# Fitting an acidic minibinder to tRNA uridine(34) hydroxylase

The surface this binder covers is a stretch of β-sheet lined with lysines and arginines, flanked by loops carrying more basic residues and a few exposed hydrophobic side chains. It belongs to the tRNA uridine(34) hydroxylase of a Parcubacteria group bacterium. All structures and outcomes here are computed predictions, with nothing measured.

Target sequence: MNQGAYTIILFYKFTHIKNPEKFKIQQRKIAESFGLKGRMLIATEGVNATFEGTTKNIKGYMKSLRQQRVFKDVTFKDSAGNGKAFTKLMVKVRPEVVTLGAGDFNIKKETARAITAKELDQFYQKKEDFVVLDLRNDYEIQAGHFTNTVNPKLRNFRELPEKMNELAHLKSKKVVAVCTGGIRCEKATCLLKKKGFKNIYQLKDGIHAYIKKFPGKNFKGSLFVFDNRMTTPIVDSANREVVARCAFCNAPCEEFYNDDSFRPSKKVICCDNCIARYQHKLRRCIPA

Starting binder, 64 residues: DDVEFDLFDDQEDDLIDDYIDRNPGTPAARLLRRYLENNGRIPRRERRDYERARRVLDRFMDSL

Backbone model:
């Protein structure tokens, strides 16, 4: 961490929230009292949050959160902030805290078995016959991914139910579902199990936990994040490798744009040399 | 009947909420609120209205 400046935390929990609107008011006040920026989504099914603050204030917030019964056992995924990853504090009620649109699940009962970052690393070391199913959006996977990854090419997570036929060949394989912090996988593996995936696991605490423990091993590139940083480097800055490629000339780059010629808009990676030619149809993702 | 025309990136939810918070009661805010409330589903009949809301959101973003 760069010196007590700023910390970003990501956390979620699937748990019944009796009154989401009242919970929203309470949680916004707490986050405001610690000067945090970021977002929290609240639904009857649970909570999904990412916050940035000074490292001191984030530690205070986490301690305060642990005193709430609903968050006593939550896992925080932390990374270095820069004070500018978020411009405001948003605490909102939604139908789902991660949108799948595939009906209701009892996630605690129905979710796939979690394996640890160490267990996944051992699957690679032992050369086990398995695949990683990356449940992130396609542009996230382009920024960085595991070796031996199946990319369903989702534009949005809610497209996953429509991809089941394309993924049917995986039903008999050992599959490890991954996403950034784990929340998409907890819900998605409920659906995948219901659809006949018999030997499916999910990565506990997501890609974030793996790259923290095993930087530069089986996950290559950068971790895409949903804030103004856009990506988070995995290895030390002296040896960082860019694996993402310009969509037009294949040069290494990590600059993201929205291509509004697609319906819906598509995130694309475009290098500085190509942007002059394509800037008429590419809209910058929001920089600071 | 309902067809998902996904004119908005799921990464844009923060921007959409910011627009709604600052511009309550506009036609675009009502449509965008429904978009968020309906898990990103856009009825095929309303596509042109949501395309206009998309353009309003683009102008809002440019003003930041």
């Amino acid at each position: 961490m760069n010196q007590g400046a700023y910390t970003i935390i990501l956390f979620y929990k699937f748990t019944h929230i009796k009154n989401p609107e009242k919970f929203k008011i309470q949680q916004r006040k707490i986050a405001e009292s610690f000067g945090l920026k970021g977002r929290m989504l609240i639904a009857t099914e649970g909570v999904n949050a990412t916050f940035e603050g000074t490292t001191k204030n984030i530690k205070g917030y986490m301690k305060s959160l642990r005193q709430q019964r609903v968050f006593k056992d939550v896992t925080f995924k932390d990374s270095a902030g820069n004070g500018k990853a978020f411009t405001k504090l948003m605490v909102k009620v939604r139908p789902e805290v991660v949108t799948l649109g595939a009906g209701d699940f009892n996630i605690k009962k129905e979710t796939a078995r979690a394996i640890t970052a160490k267990e996944l690393d051992q699957f690679y070391q032992k050369k086990e016959d398995f695949v990683v199913l990356d449940l992130r959006n396609d542009y996230e996977i382009q920024a960085g991914h595991f070796t031996n990854t199946v990319n369903p090419k989702l534009r949005n997570f809610r497209e996953l139910p429509e991809k089941m036929n394309e993924l049917a060949h995986l039903k008999s394989k050992k599959v490890v579902a991954v996403c950034t912090g784990g929340i998409r996988c907890e819900k998605a593996t409920c659906l995948l199990k219901k659809k006949g995936f018999k030997n499916i696991y999910q990565l506990k605490d997501g890609i974030h936990a793996y790259i923290k423990k095993f930087p530069g091993k089986n996950f290559k590139g950068s971790l895409f994040v949903f804030d103004n940083r856009m990506t988070t480097p995995i290895v030390d800055s002296a040896n960082r490798e860019v694996v993402a490629r310009c969509a037009f000339c294949n040069a290494p780059c990590e600059e993201f744009y929205n291509d509004d010629s697609f319906r819906p808009s598509k995130k694309v990676i475009c290098c500085d040399n190509c942007i002059a030619r394509y800037q008429h149809k590419l809209r910058r993702c929001i920089p600071a | 009947d309902d067809v998902e025309f996904d004119l908005f990136d799921d990464q844009e939810d923060d921007l959409i909420d910011d627009y709604i918070d600052r511009n309550p009661g506009t036609p675009a805010a009502r449509l965008l609120r429904r978009y968020l409330e309906n898990n990103g589903r856009i009825p095929r009949r309303e596509r042109r209205d949501y395309e206009r809301a998309r353009r309003v959101l683009d102008r809002f973003m440019d003003s930041l």

The binder's first helix lays aspartates against target R39, K88, M90, K92 and R94. The loop before it runs past target N156 and R158, and the third helix lies near target R263 and R283. Each variant is built on, and compared with, the best so far, called the working design.

## 1. D6F, D14F, D17Q

Binder D6, in the loop, hydrogen-bonds to target N156 and pairs with R158. In the first helix, D14 and D17 form salt bridges with target R39 and R94 respectively. In silico, this variant's affinity declines, and the starting design stays. No reliable pose emerges, perhaps because so much complementary charge goes at once.

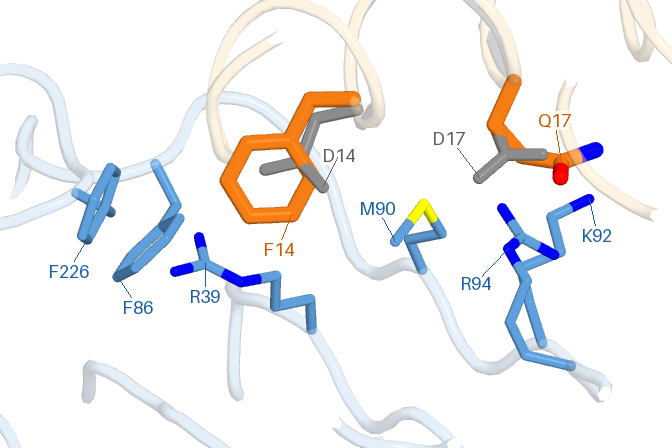
D14F and D17Q laid onto the earlier pose, with old side chains gray, new ones orange, and target residues including R39, M90 and R94 blue. In every panel, a dashed line is a polar contact in that particular model; only those that persist from model to model count as bonds in the text.

## 2. E4Q, R47M

Binder E4, in a short strand, has no lasting partner, while R47 in the third helix rests against the like-charged target R263. Carrying both swaps, the binder is predicted to attach less firmly, so neither is kept. It cannot be placed with confidence, and the old contacts do not explain why.

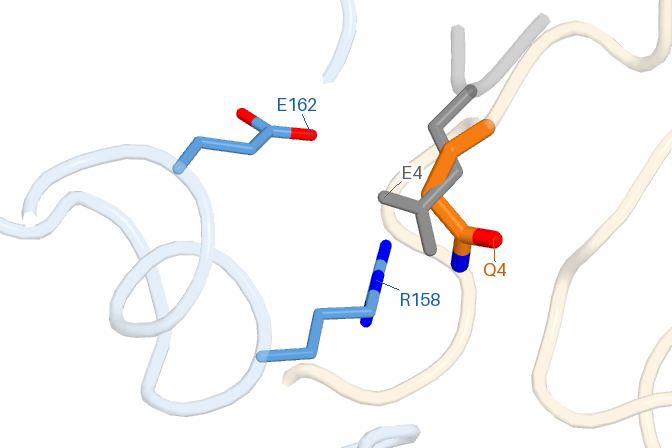
E4Q beside target R158 and E162.

## 3. D17Q, D21S

Binder D17 lies on target M90 and K92 while pairing with R94; a turn along, D21 bridges target K88 and K92. The prediction for this pair is weaker binding, and it is set aside. Again the pose is uncertain. Lost charge pairing is a plausible cause, though the swaps are not separated here.

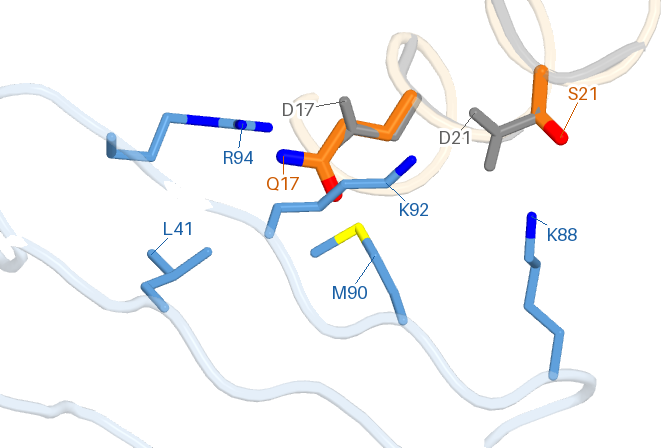
D17Q and D21S laid onto the earlier pose, near target K88, K92 and R94.

## 4. D10E

At the start of the first helix, binder D10 sits against target N156 and makes a backbone hydrogen bond to it. Computed affinity improves greatly, and this becomes the working design.

Glutamate keeps those contacts and adds a hydrogen bond to the backbone of target F157. The binder shifts, bringing its Q11 from target F226 to Y139 and its D9 onto target P264. Since the charge is unchanged, the extra methylene probably lets the helix seat differently.

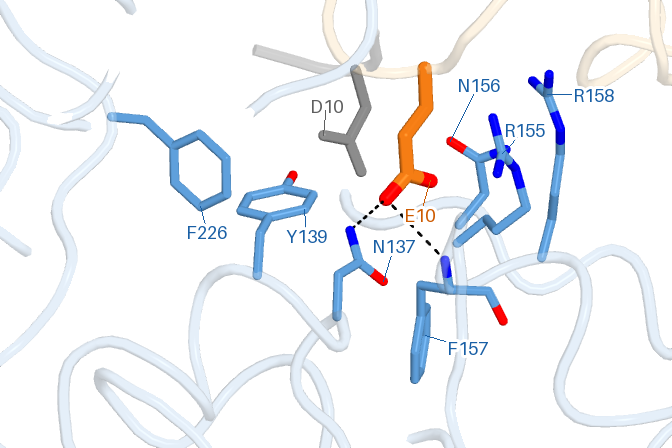
D10E among target Y139, N156, F157 and F226.

## 5. D6E, F8S, M61R

In this pose, binder D6 only grazes target P264, and binder F8 makes a backbone hydrogen bond to target R158. M61, late in the third helix, brushes target R263 and R283. With these swaps the binder is expected to hold more firmly, and all three carry forward.

The pose moves again. Binder E6 and S8 make backbone hydrogen bonds to target R158 and N156 respectively, and binder R61 pairs with target D260 despite lying against R283. Binder D9 now meets target F226 and K267, while binder E10 leaves target N156. The reseated loop, the new salt bridges or both could account for the gain.

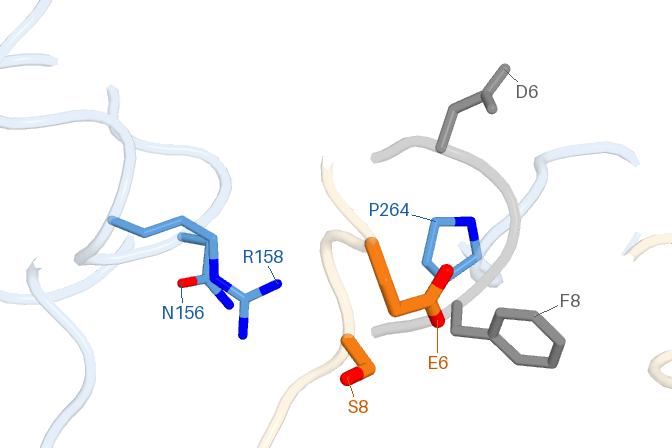
F8S and D6E near target N156, R158 and P264, with the old binder laid onto the new pose.

## 6. E6D, D14L

Binder E6 has its backbone hydrogen bond to target R158, and binder D14 its salt bridge to target R39. The modelled result is much weaker binding, so the working design stands. The shorter D6 lies against target P264, and L14 settles on target M90. I suspect that hydrophobic contact is a poor exchange for the salt bridge, though the loop swap may contribute.

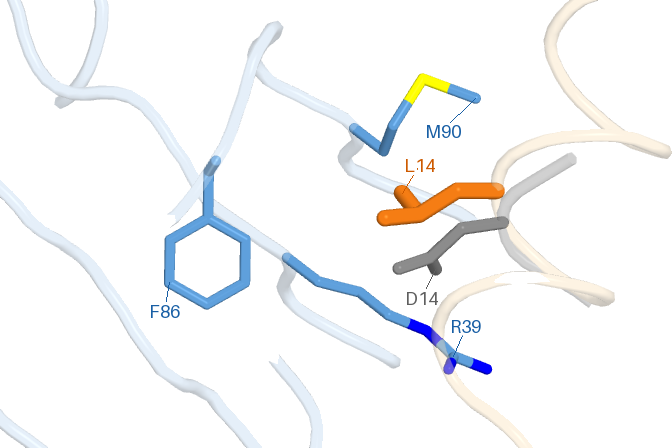
D14L beside target R39, F86 and M90.

## 7. D18W

Binder D18, in the first helix, lies along target K88 and pairs with its charge. In silico, affinity falls sharply, and the swap is dropped. Tryptophan still touches the lysine but cannot form a salt bridge, and distant binder contacts with target N156 and R158 disappear. Its bulk may disturb the seating of the whole binder.

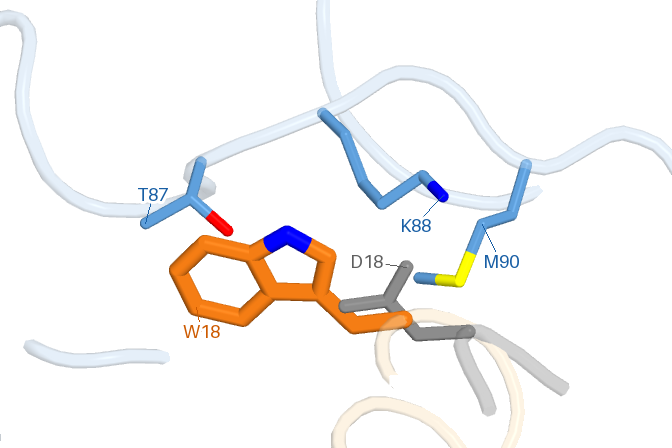
D18W beside target T87, K88 and M90.

## 8. D17F

Binder D17 still rests on target M90 and K92 and pairs with R94. Carrying phenylalanine, the binder is predicted to attach less firmly, so aspartate stays. The ring lies against target K92 and R94, binder D13 takes over the R94 salt bridge, and binder D21 loses its bridge to target K88. A small acid apparently suits this spot better.

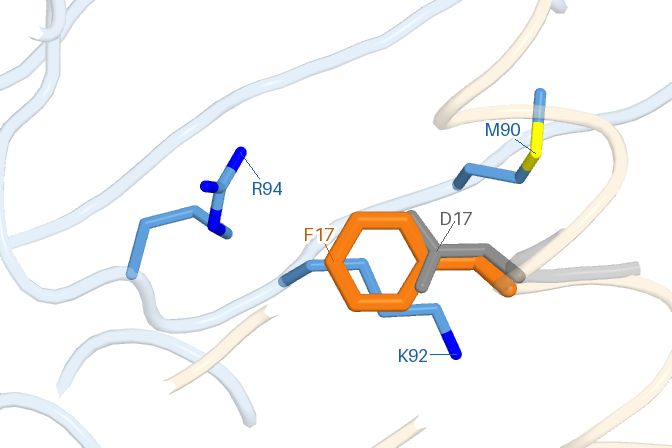
D17F among target M90, K92 and R94.

## 9. L7M, E10P, L36E

Binder L7, in the loop, nestles among target R155, N156, R158 and P264. Binder E10 now pairs with target R39 and touches F226, and L36 in the second helix leans on target R94. Predicted binding is about unchanged, and the working design is retained.

M7 moves to target R94, P10 touches target R39 and F226 without a salt bridge, and E36 pairs with target R94. Binder E4 and D13 also gain salt bridges, which may offset lost contacts around the loop. Proline is often tolerated at the start of a helix.

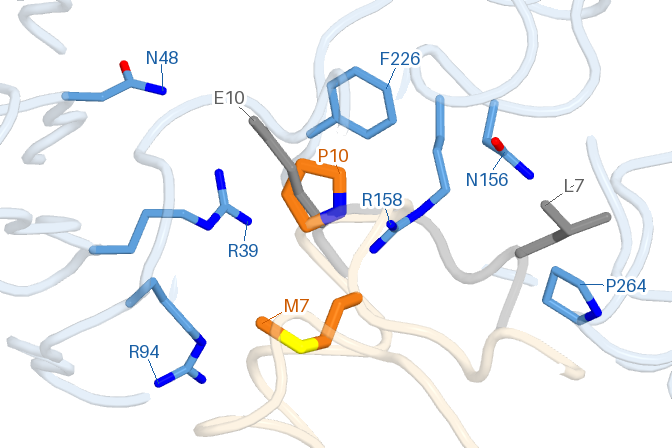
E10P and L7M with target R39, R94, N156 and F226.

## 10. D18S, E37N, N39T

Binder D18 pairs with target K88, and E37 in the second helix skims target P95. In the following loop, binder N39 touches target P95 and T99 and hydrogen-bonds to E96. Computed affinity declines, and none of the swaps is kept.

S18 and N37 make only glancing contact. T39 keeps target T99 and gains a backbone hydrogen bond to R158, but loses E96. Either that loss or the missing K88 pairing could explain the decline.

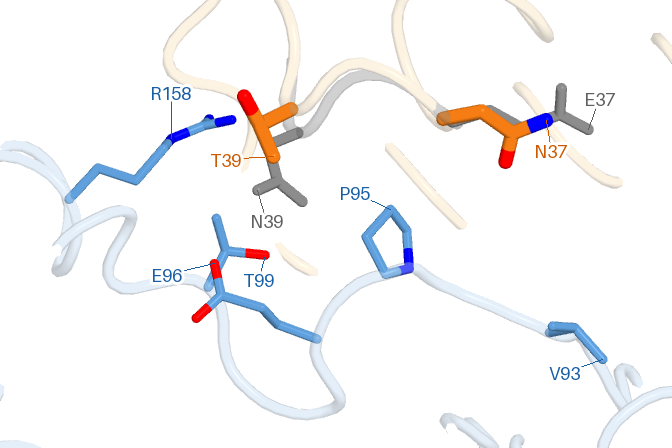
N39T and E37N near target P95, E96, T99 and R158.

## 11. D9S, R55I

Binder D9, just before the first helix, lies on target F226 and pairs with K267; R55 in the third helix hardly reaches target R263. This variant is expected to hold far less firmly and is set aside. S9 only brushes target Y139 and K267, I55 has no stable partner, and binder R61 loses its bridge to target D260. Removing the well-engaged aspartate seems the likelier cause.

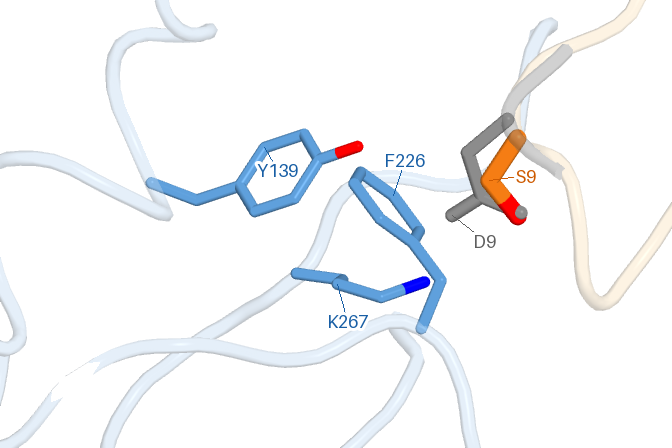
D9S beside target Y139, F226 and K267.

## 12. D17E, D21V, E51Q

All three binder acids form salt bridges: D17 with target R94, D21 with target K88 and K92, and the third helix's E51 with target R263. The prediction is much weaker binding, leaving the working design in place. No dependable pose remains to interpret. Side-chain length may matter at position 17, but the other swaps each remove a charge.

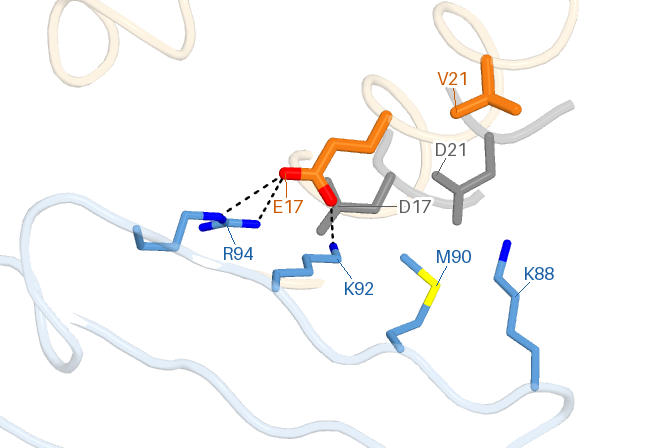
D17E and D21V with target K88, M90, K92 and R94.

## 13. D21N, R55V

Binder D21 bridges target K88 and K92, while binder R55 sits at the fringe of target R263. In silico, affinity improves, and both swaps enter the working design.

N21 merely grazes target M90, and V55 stays marginal. Elsewhere, binder D14 gains a salt bridge to target K92, and binder R54 meets target P264. The charge at position 21 thus looks dispensable, and removing a positive charge near target R263 may help, though neither swap is tested alone.

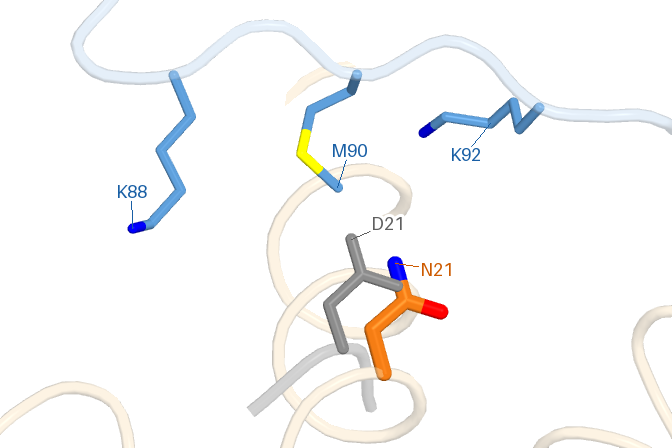
D21N beside target K88, M90 and K92.

## 14. Y50W

Binder Y50, in the third helix, lightly touches target R263 and P264. Carrying tryptophan, the binder is predicted to attach far less firmly, so tyrosine stays. W50 finds no steady contact, binder R54 leaves target P264 and sits near the like-charged R263, and binder L7 loses its backbone hydrogen bond to target N156. The effect seems indirect, since the tyrosine's own contacts do not explain its size.

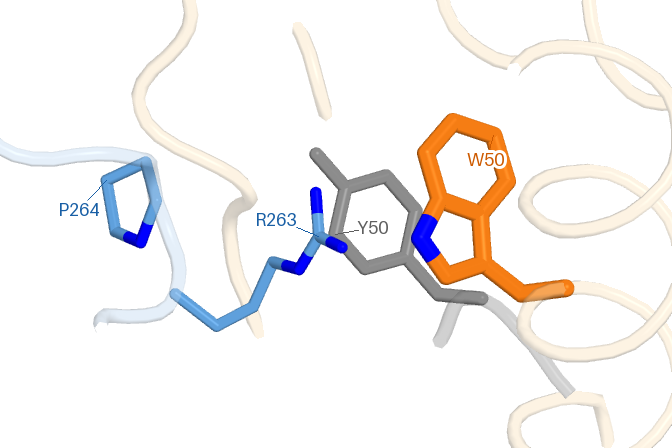
Y50W near target R263 and P264.

## What this target wants from a binder

The best design overall is variant 13, carrying D6E, F8S, D10E, D21N, R55V and M61R. Its predicted binding is far better than the start's, and its interface is modelled with confidence.

Final sequence: DDVEFELSDEQEDDLIDDYINRNPGTPAARLLRRYLENNGRIPRRERRDYERARVVLDRFRDSL

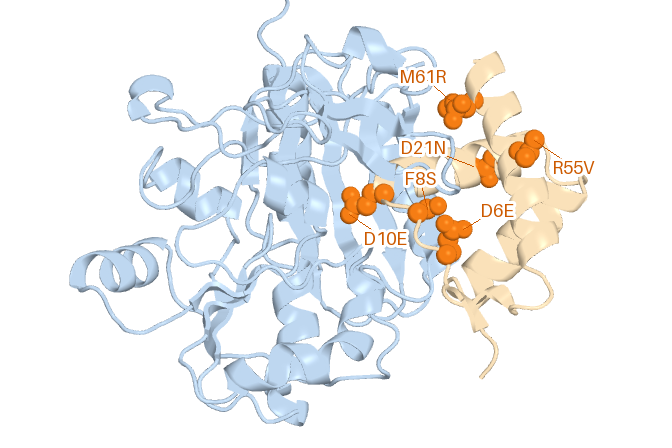
The final complex, with the target pale blue, the binder pale orange and side chains that differ from the start as orange spheres.

The predictions favor a run of binder acids facing the target's basic residues: D9 against target K267, E10 and D14 against target R39, D13 and D17 against target K92 and R94, and D18 beside target K88. Glutamate in place of aspartate at position 10 is the only gain traced to a single swap, although proline is tolerated there alongside other changes. Position 21 can be a neutral asparagine.

Around that core, the favored design has backbone hydrogen bonds from binder L7 and S8 to target N156, a polar N39 reaching target E96, and salt bridges from binder D58 and R61 to target R263 and D260 respectively.

The predictions argue against bulky aromatics at binder positions 17 and 18, and against tryptophan at 50. They also favor keeping aspartate at 9 and 14, though that evidence comes only from combined swaps.